Scientist: A tryptophan on a helix marks this site, with a hydrophobic patch and a pair of aspartates nearby. The target is a ModE family transcriptional regulator from Bacteroidota, and the binder is a nanobody.

Target sequence: MKNQMRDILTNGQFRVNGSLWLEGNGTRFFGPGPVELLQRIEETGSINQAAKKMGMSYKKAWEIVNRLNEIVGSPLVVTATGGEKGGGSSISDDAKQLIEWYLSLRERFRKFMEEESLKLTV

Starting nanobody: QVQLQESGGGLVQPGGSLRLSCAASGFYIFFSRMSWVRQAPGEGREWVSSIEALEGDAYYADSVKGRFTIARDNVKNTLYLLMDSLKSDDTAVYYCARSGLMSRRPDSWGQGTQVTVSS

Backbone model:
């Protein structure tokens, strides 16, 4: 049984996998979802379009943004007045820095999972 | 809403020590650049020390380097200034200030706590 279980584990069928998020007061507030939402707001210029691309309601998207603003203490989504494309939304420099920091943390987490996955091939 | 409340000031003799506290609410200090700024009577505000958001690197004005230590407790959401080897020139109102991740200009201030160094 022990040798048979080892063979299963070492055939490349198993990986350490996981998801990384931040919690405040026991509630998730930052992770893959909120990061994608902020990135799509910057890409599309619209919270509504970003929400649609992610298959979430506009109300849910605003709830995520408002929660992030409260935790950080400053606006992460800003509204621009009209220009070539009219008025719209973008993300603040604070939001860009927070995303960059989270992606760096996630890369360190990914490397840890890769290292632990290699141990399963012994 | 962002609120900052300083405490721990008082009267102390030269060479003495004090610990200032700044209780923060309405945001988590881990995500903010936090600073101590002081104002002596009749003078402008003088930056004393800052701790950066996230990784928490600390910086000090030359006038306090080696004598003061800035620290934060992310669990209590409280900023500290540990002041050693106090001099009469350190007499001032000390303010706690908050800035965003990328901004060096404070957007929120406490009401201040008085530190008086005299024999």
């Amino acid at each position: 049984m022990k040798n048979q279980m080892r063979d299963i584990l070492t055939n490349g069928q198993f990986r350490v996998n996981g998801s990384l998020w931040l919690e405040g007061n026991g509630t998730r507030f930052f992770g893959p979802g909120p990061v994608e939402l902020l990135q799509r707001i910057e890409e599309t210029g619209s919270i509504n379009q970003a929400a649609k691309k992610m298959g979430m309601s506009y109300k849910k998207a605003w709830e995520i943004v408002n929660r992030l603003n409260e935790i950080v203490g400053s606006p992460l989504v800003v509204t621009a007045t009209g220009g070539e494309k009219g008025g719209g939304s973008s993300i603040s420099d604070d939001a860009k820095q927070l995303i960059e920091w989270y992606l760096s943390l996630r890369e360190r987490f990914r490397k840890f999972m890769e290292e632990e996955s290699l141990k399963l091939t012994v | 809403q962002v609120q900052l409340q300083e405490s721990g000031g008082g009267l102390v003799q030269p060479g003495g020590s004090l610990r200032l506290s700044c209780a923060a609410s309405g945001f988590y200090i881990f995500f903010s650049r936090m600073s101590w700024v002081r104002q002596a009577p009749g003078e402008g505000r003088e930056w004393v020390s800052s701790i950066e958001a996230l990784e928490g690197d600390a910086y000090y004005a030359d006038s306090v380097k080696g004598r003061f230590t800035i620290a934060r407790d992310n669990v209590k959401n409280t900023l500290y200034l540990l002041m050693d080897s106090l001099k009469s020139d350190d007499t001032a109102v000390y303010y706690c200030a908050r800035s965003g991740l990328m901004s060096r200009r404070p957007d929120s201030w406490g009401q201040g706590t008085q530190v008086t160094v005299s024999s």

Colleague: That tryptophan is the target's W101, counting straight along each chain with no antibody numbering scheme. All the structures and binding outcomes here are computational estimates, and none has been measured.

Scientist: The first trial is Y28→L in CDR1. The tyrosine hydrogen-bonds to target N25 and rests against target I71, with which it also shares a backbone hydrogen bond. How does leucine fare?

Colleague: It scores far above the start and becomes the template, the best design so far, on which new substitutions are made. Leucine gives up N25, keeps its hold on I71 and adds contact with target F29. A compact nonpolar side chain probably fits between those hydrophobic residues better than a phenol.

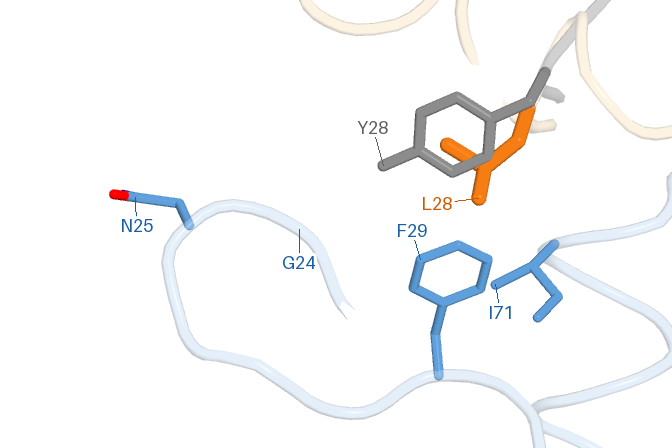
Y28→L near target G24, N25, F29 and I71, with the old side chain gray, the new one orange and target residues blue. Only one of the repeated predictions is pictured each time, with dashes for its possible hydrogen bonds; only those that persist from model to model count as bonds in the text.

Scientist: What about L28→W, enlarging the side chain that lies against target F29 and I71?

Colleague: That is predicted to be deleterious, so leucine stays. Tryptophan keeps both partners and also reaches target G24. The contacts don't explain the drop, though the bulky ring may fit less comfortably.

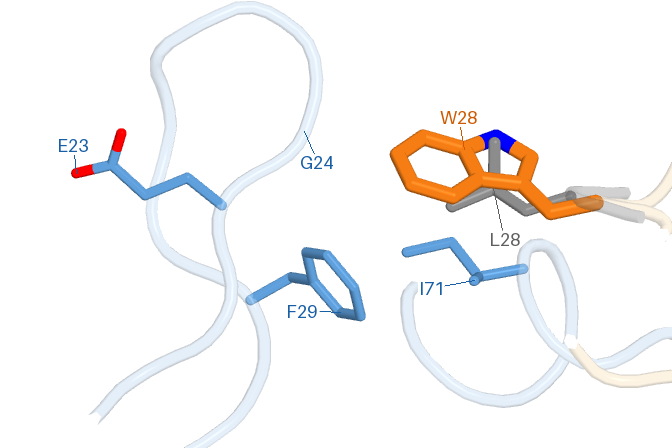
L28→W beside target E23, G24, F29 and I71.

Scientist: Take L28→T + M102→F. Along with that leucine, it replaces a CDR3 methionine that touches target D93 and Q97 and bonds through its backbone to D94.

Colleague: The pair scores far below the template. The complex cannot be modelled reliably, so there are no new contacts to interpret, and this trial cannot divide the blame.

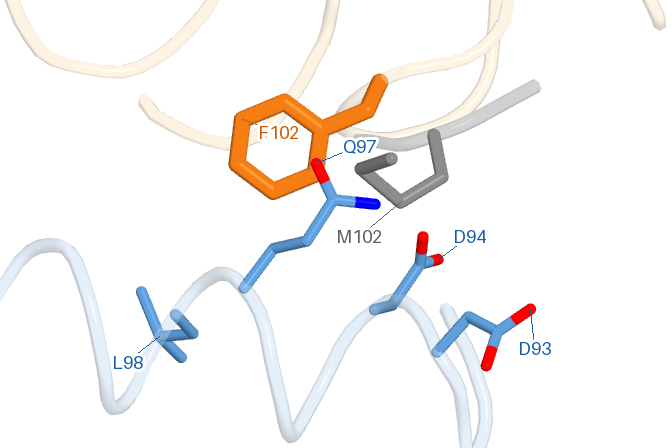
M102→F with target D93, D94, Q97 and L98.

Scientist: And F27→W + A58→I? Binder F27 only grazes the target from E70 to G73, and A58, in CDR2, has no consistent contact.

Colleague: Together they are predicted to be beneficial, and both enter the template. W27 settles against target V72 and G73, where a helix runs into a loop, although binder R98 loses hydrogen bonds to target V72 and S74. I58 still has no steady partner. The larger ring is the likelier cause, but the two substitutions are not separated here.

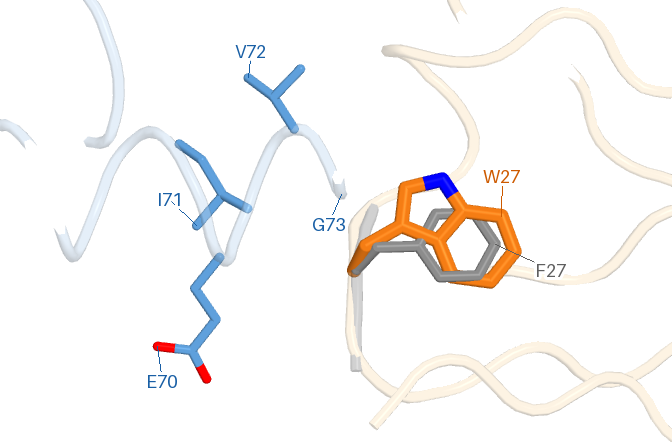
F27→W alongside target E70, I71, V72 and G73.

Scientist: Next is G26→Q + E55→R. Binder G26 just brushes target E70. In the template, E55 lies against target W101, hydrogen-bonds to it and forms a salt bridge with target R108.

Colleague: This is predicted to be strongly deleterious. R55 loses both bonds and hardly reaches W101, Q26 gains nothing, and binder W27 slips off target V72. A positive charge near R108 is plausibly repelled, but the glutamine may contribute too.

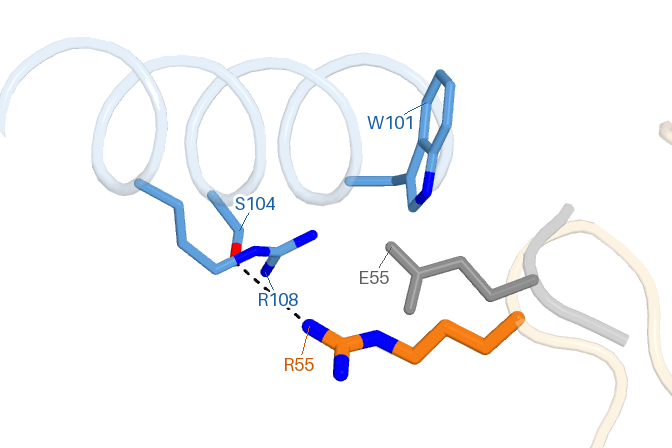
E55→R near target W101, S104 and R108.

Scientist: How does L28→D do, putting an acid where leucine meets target F29 and I71?

Colleague: It scores far below the template. Aspartate retains I71, backbone bond included, but loses F29. A carboxylate is costly to strip of water, and this nonpolar patch probably offers little in return.

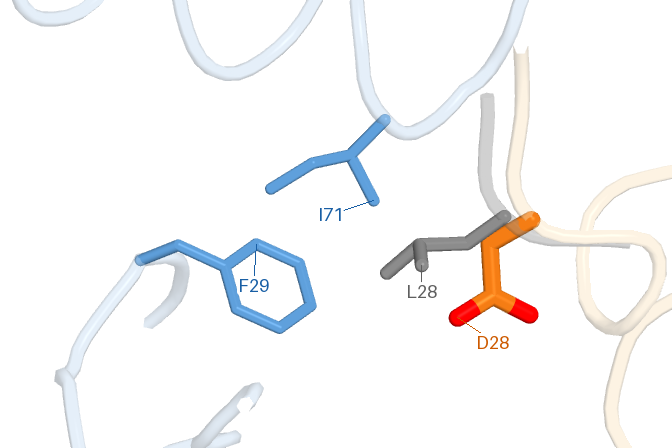
L28→D with target F29 and I71.

Scientist: And L28→T alone, an uncharged replacement for the leucine between the same two target residues?

Colleague: The predicted effect is again strongly deleterious. Threonine also holds I71 and loses F29, which suggests that a short polar side chain suits the spot poorly even without a charge. It could account for the earlier result with M102→F, whose own effect remains unknown.

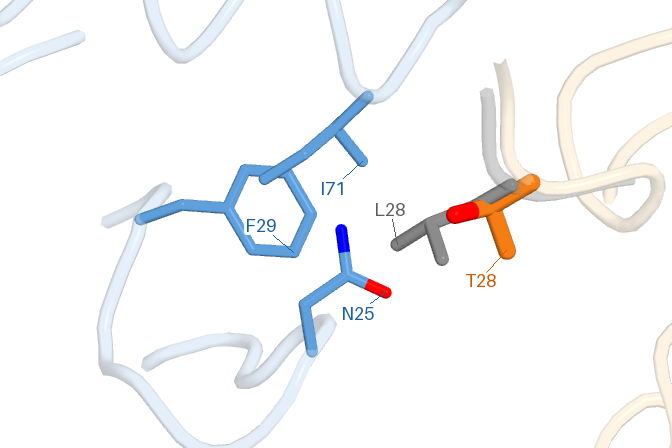
L28→T near target N25, F29 and I71.

Scientist: What happens with G26→N, at the glycine that skims target E70?

Colleague: It scores below the template. Asparagine comes no closer to engaging E70, and binder R98 actually regains its bonds to target V72 and S74, so the contacts give no explanation. Perhaps CDR1 needs a backbone shape that glycine adopts most easily.

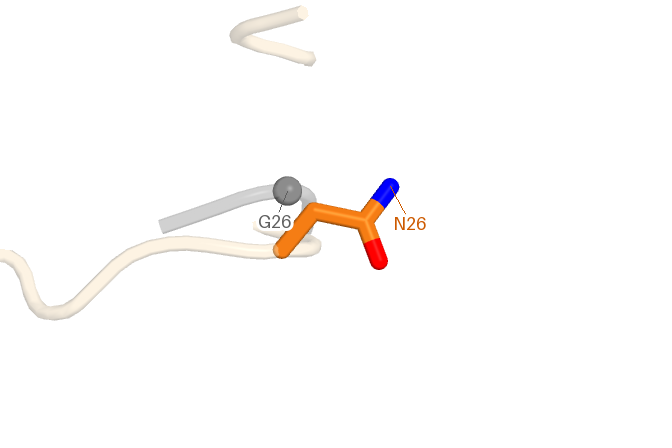
G26→N, with no target residue close enough to be drawn.

Scientist: Then G26→M, a flexible nonpolar side chain in place of that glycine at the edge of target E70?

Colleague: Methionine is predicted to be strongly deleterious. It finds no real partner, and although binder R98 recovers the same bonds, W27 loses target V72. With polar and nonpolar replacements both costly, losing glycine itself looks like the problem.

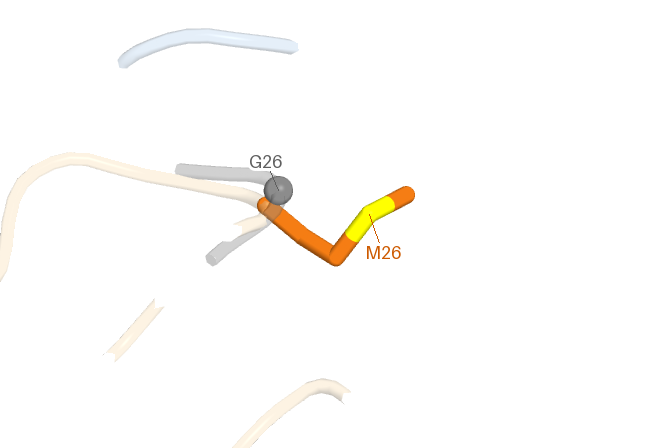
G26→M, with no target residue near enough to appear.

Scientist: In CDR3 there is G100→R. This glycine makes only glancing contact with target D94.

Colleague: Arginine scores above the template and is carried forward. It lies along target S74 and D94 and forms salt bridges with D93 and D94. Binder L101 also gains target L98, while binder R98 stops resting against G73. The likely benefit is a long, positive side chain that reaches the acidic pair.

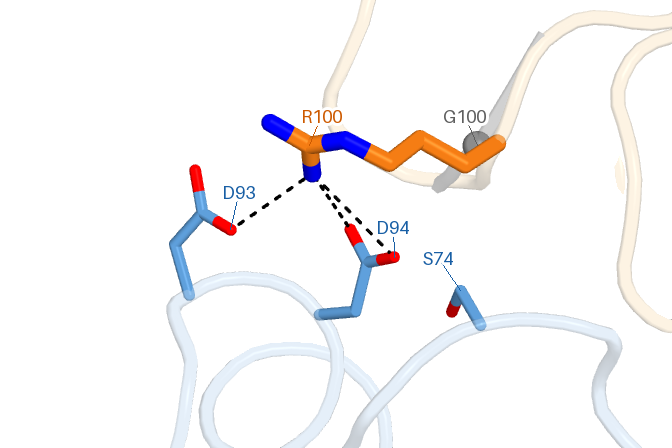
G100→R with target S74, D93 and D94.

Scientist: What of W27→F + R100→G? That restores the starting residues where tryptophan covers target V72 and G73 and arginine engages S74, D93 and D94.

Colleague: The double reversal scores far below the template. Both positions fall back to faint contact, and binder R98's renewed bonds to target V72 and S74 evidently don't compensate. I58 is still present, so this supports W27 and R100 as a pair without weighing either alone.

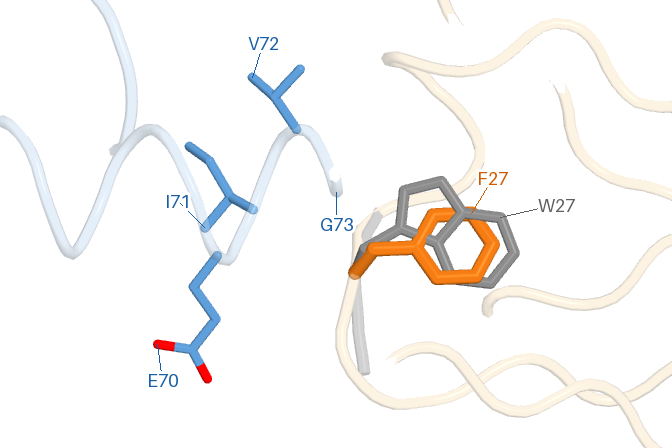
W27→F beside target E70, I71, V72 and G73.

Scientist: Consider F31→W. Binder F31 sits among target F29, I71, V72 and L98.

Colleague: It is predicted to be deleterious. Tryptophan keeps those neighbors and adds the target's L22 and F30, so lost contact isn't the reason. The hollow may already be well filled by phenylalanine, leaving a larger ring strained.

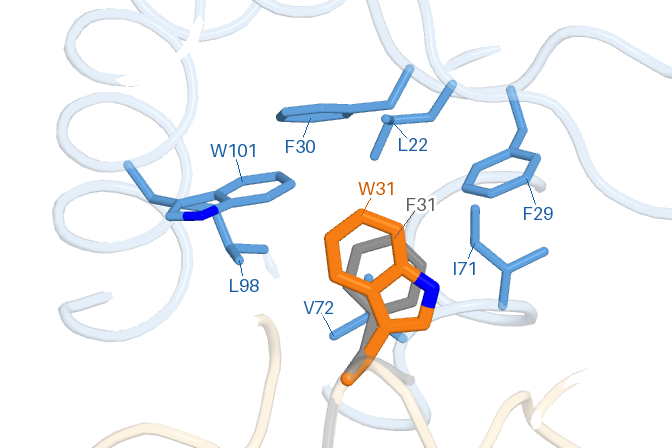
F31→W among target L22, F29, F30, I71, V72, L98 and W101.

Scientist: How about L28→G + F30→R? The leucine touches target F29 and I71, and the binder's F30 leans on target L22 and W101.

Colleague: That design scores far below the template. G28 keeps only the backbone bond to I71, and R30 scarcely meets W101. In CDR3, R100 loses its bridge to target D93 and L101 loses target L98. Stripping hydrophobic contact from both positions probably explains it.

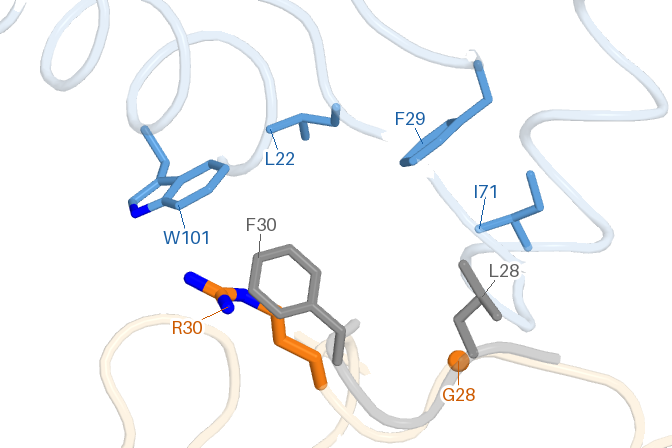
L28→G + F30→R near target L22, F29, I71 and W101.

Scientist: And L28→G by itself, removing the side chain that meets target F29 and I71?

Colleague: It is predicted to be deleterious, though less so than the pair, which implies that F30→R adds its own cost. The backbone bond survives, the side-chain contacts vanish, and binder L101 again loses target L98. Aspartate and threonine cost more, albeit on an earlier template, so a gap here may be easier to tolerate than a polar group.

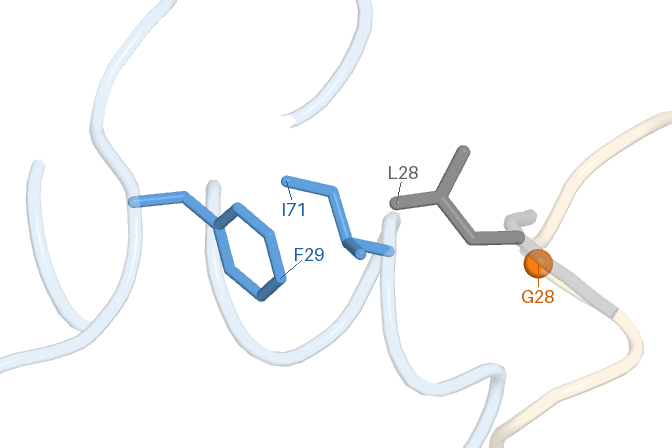
L28→G with target F29 and I71.

Scientist: What does G26→R do, given the glycine's marginal contact with the acidic target E70?

Colleague: It scores far below the template. Arginine forms no salt bridge and merely brushes target N25. Binder W27 moves from target V72 and G73 to G24 and I71, and L28 loses target F29. That shift fits the idea that glycine helps position this loop.

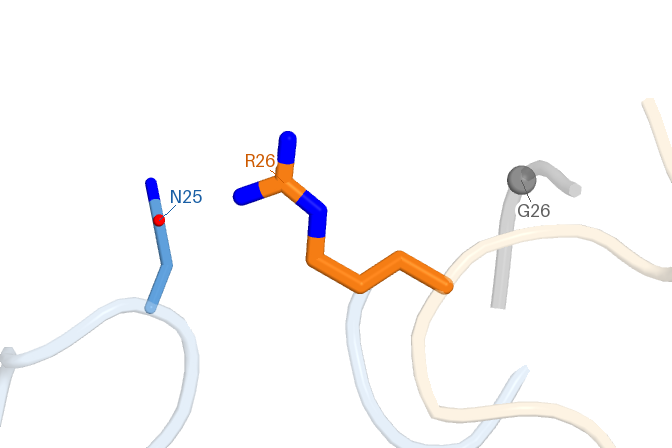
G26→R near target N25, with the old binder laid onto the new pose.

Scientist: Now W27→F + L28→A, shrinking the residue on target V72 and G73 and the one on F29 and I71.

Colleague: The combination is predicted to be deleterious. F27 only skims the surface, A28 retains just the backbone bond to I71, and binder L101 loses target L98. Reduced nonpolar coverage is the likely cause, with each substitution's share unresolved.

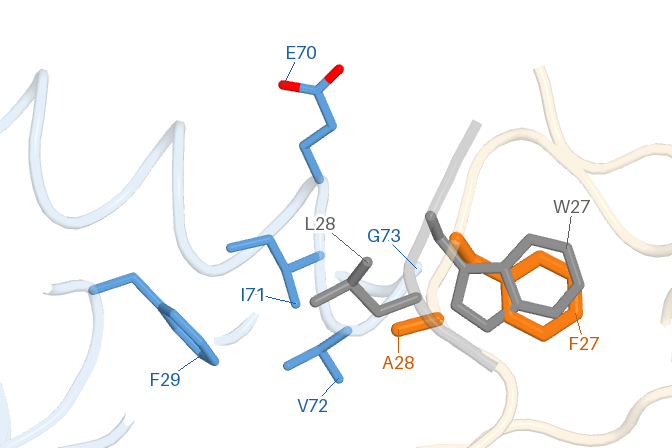
W27→F + L28→A beside target F29, E70, I71, V72 and G73.

Scientist: In CDR2, what about L54→Y? The leucine nestles against target L98 and W101.

Colleague: Tyrosine scores below the template. It keeps both partners, but binder R100 loses its bridge to target D93, and binder L101 comes away from target D94 and L98. The extra bulk may unsettle CDR3 along the same helix.

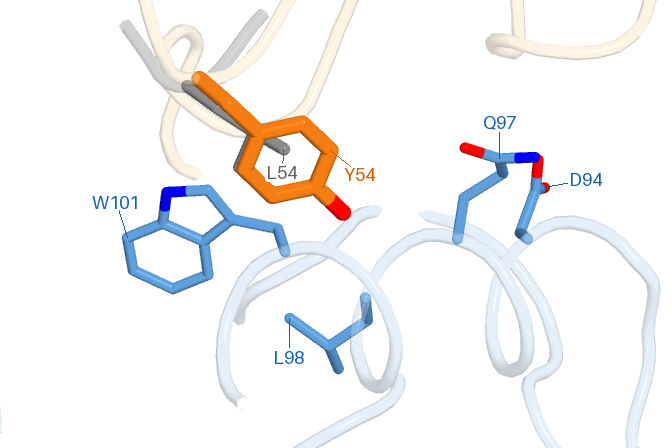
L54→Y with target D94, Q97, L98 and W101.

Scientist: And W27→S + F30→W? Binder W27 covers target V72 and G73, while binder F30 contacts target L22 and W101.

Colleague: They are predicted to be strongly deleterious. W30 keeps the same partners, but S27 hardly reaches the target. Binder L28, F31 and E55 also lose close contact with target F29, I71 and W101, respectively. Removing the ring at 27 may loosen the interface, though crowding at 30 could do so too.

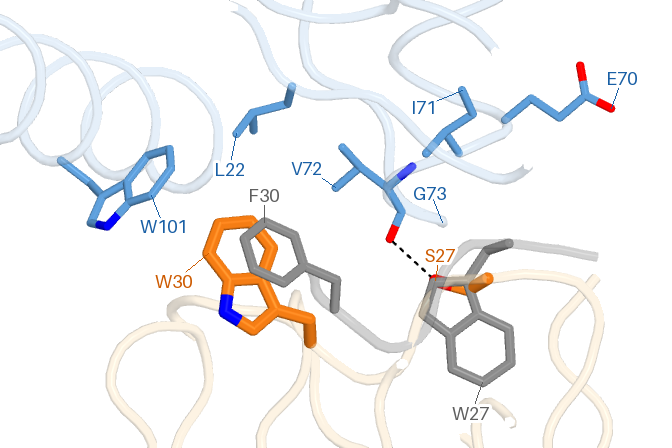
W27→S + F30→W near target L22, E70, I71, V72, G73 and W101.

Scientist: Which design comes out best overall?

Colleague: The one carrying F27→W + Y28→L + A58→I + G100→R, which scores far above the start and has a confidently predicted interface.

Final nanobody: QVQLQESGGGLVQPGGSLRLSCAASGWLIFFSRMSWVRQAPGEGREWVSSIEALEGDIYYADSVKGRFTIARDNVKNTLYLLMDSLKSDDTAVYYCARSRLMSRRPDSWGQGTQVTVSS

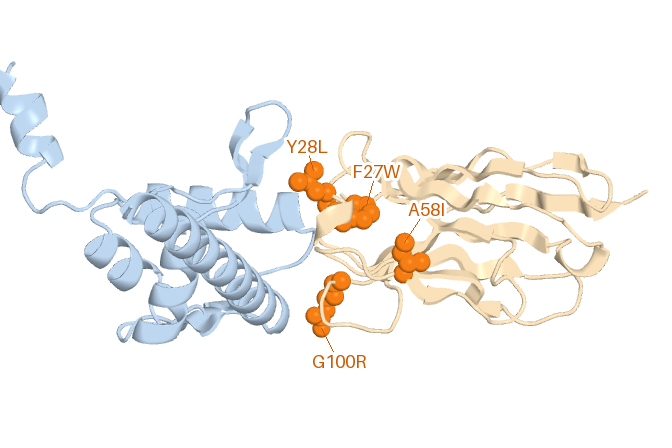
The whole final complex, with the target pale blue, the binder pale orange and the side chains that differ from the start as orange spheres.

Scientist: So what does this target want from a binder?

Colleague: The predictions favor a hydrophobic CDR1 with side chains of the proper size. Leucine at 28 and phenylalanine at 31 cover the patch around target F29 and I71, and phenylalanine at 30 spans target L22 and W101. Tryptophan at 27 appears to suit target V72 and G73, though it is only ever changed alongside another residue. Glycine is preferred at 26 despite touching almost nothing.

Along the target helix from D93 to R108, they favor complementary charges flanking nonpolar contact. Binder R100 meets the two aspartates, and binder E55 meets W101 and R108, with the evidence for E55 coming from a paired substitution. Binder L54, L101 and M102 line that helix, and binder R98 bonds to the backbone of target G73, although the last three are never tested alone. I58 has no demonstrated role.

The predictions argue against polar or very small residues at 28, replacing the glycine at 26, and probably arginine at 30 or 55. They also disfavor larger rings at 28, 31 and 54, even where those rings touch more of the target.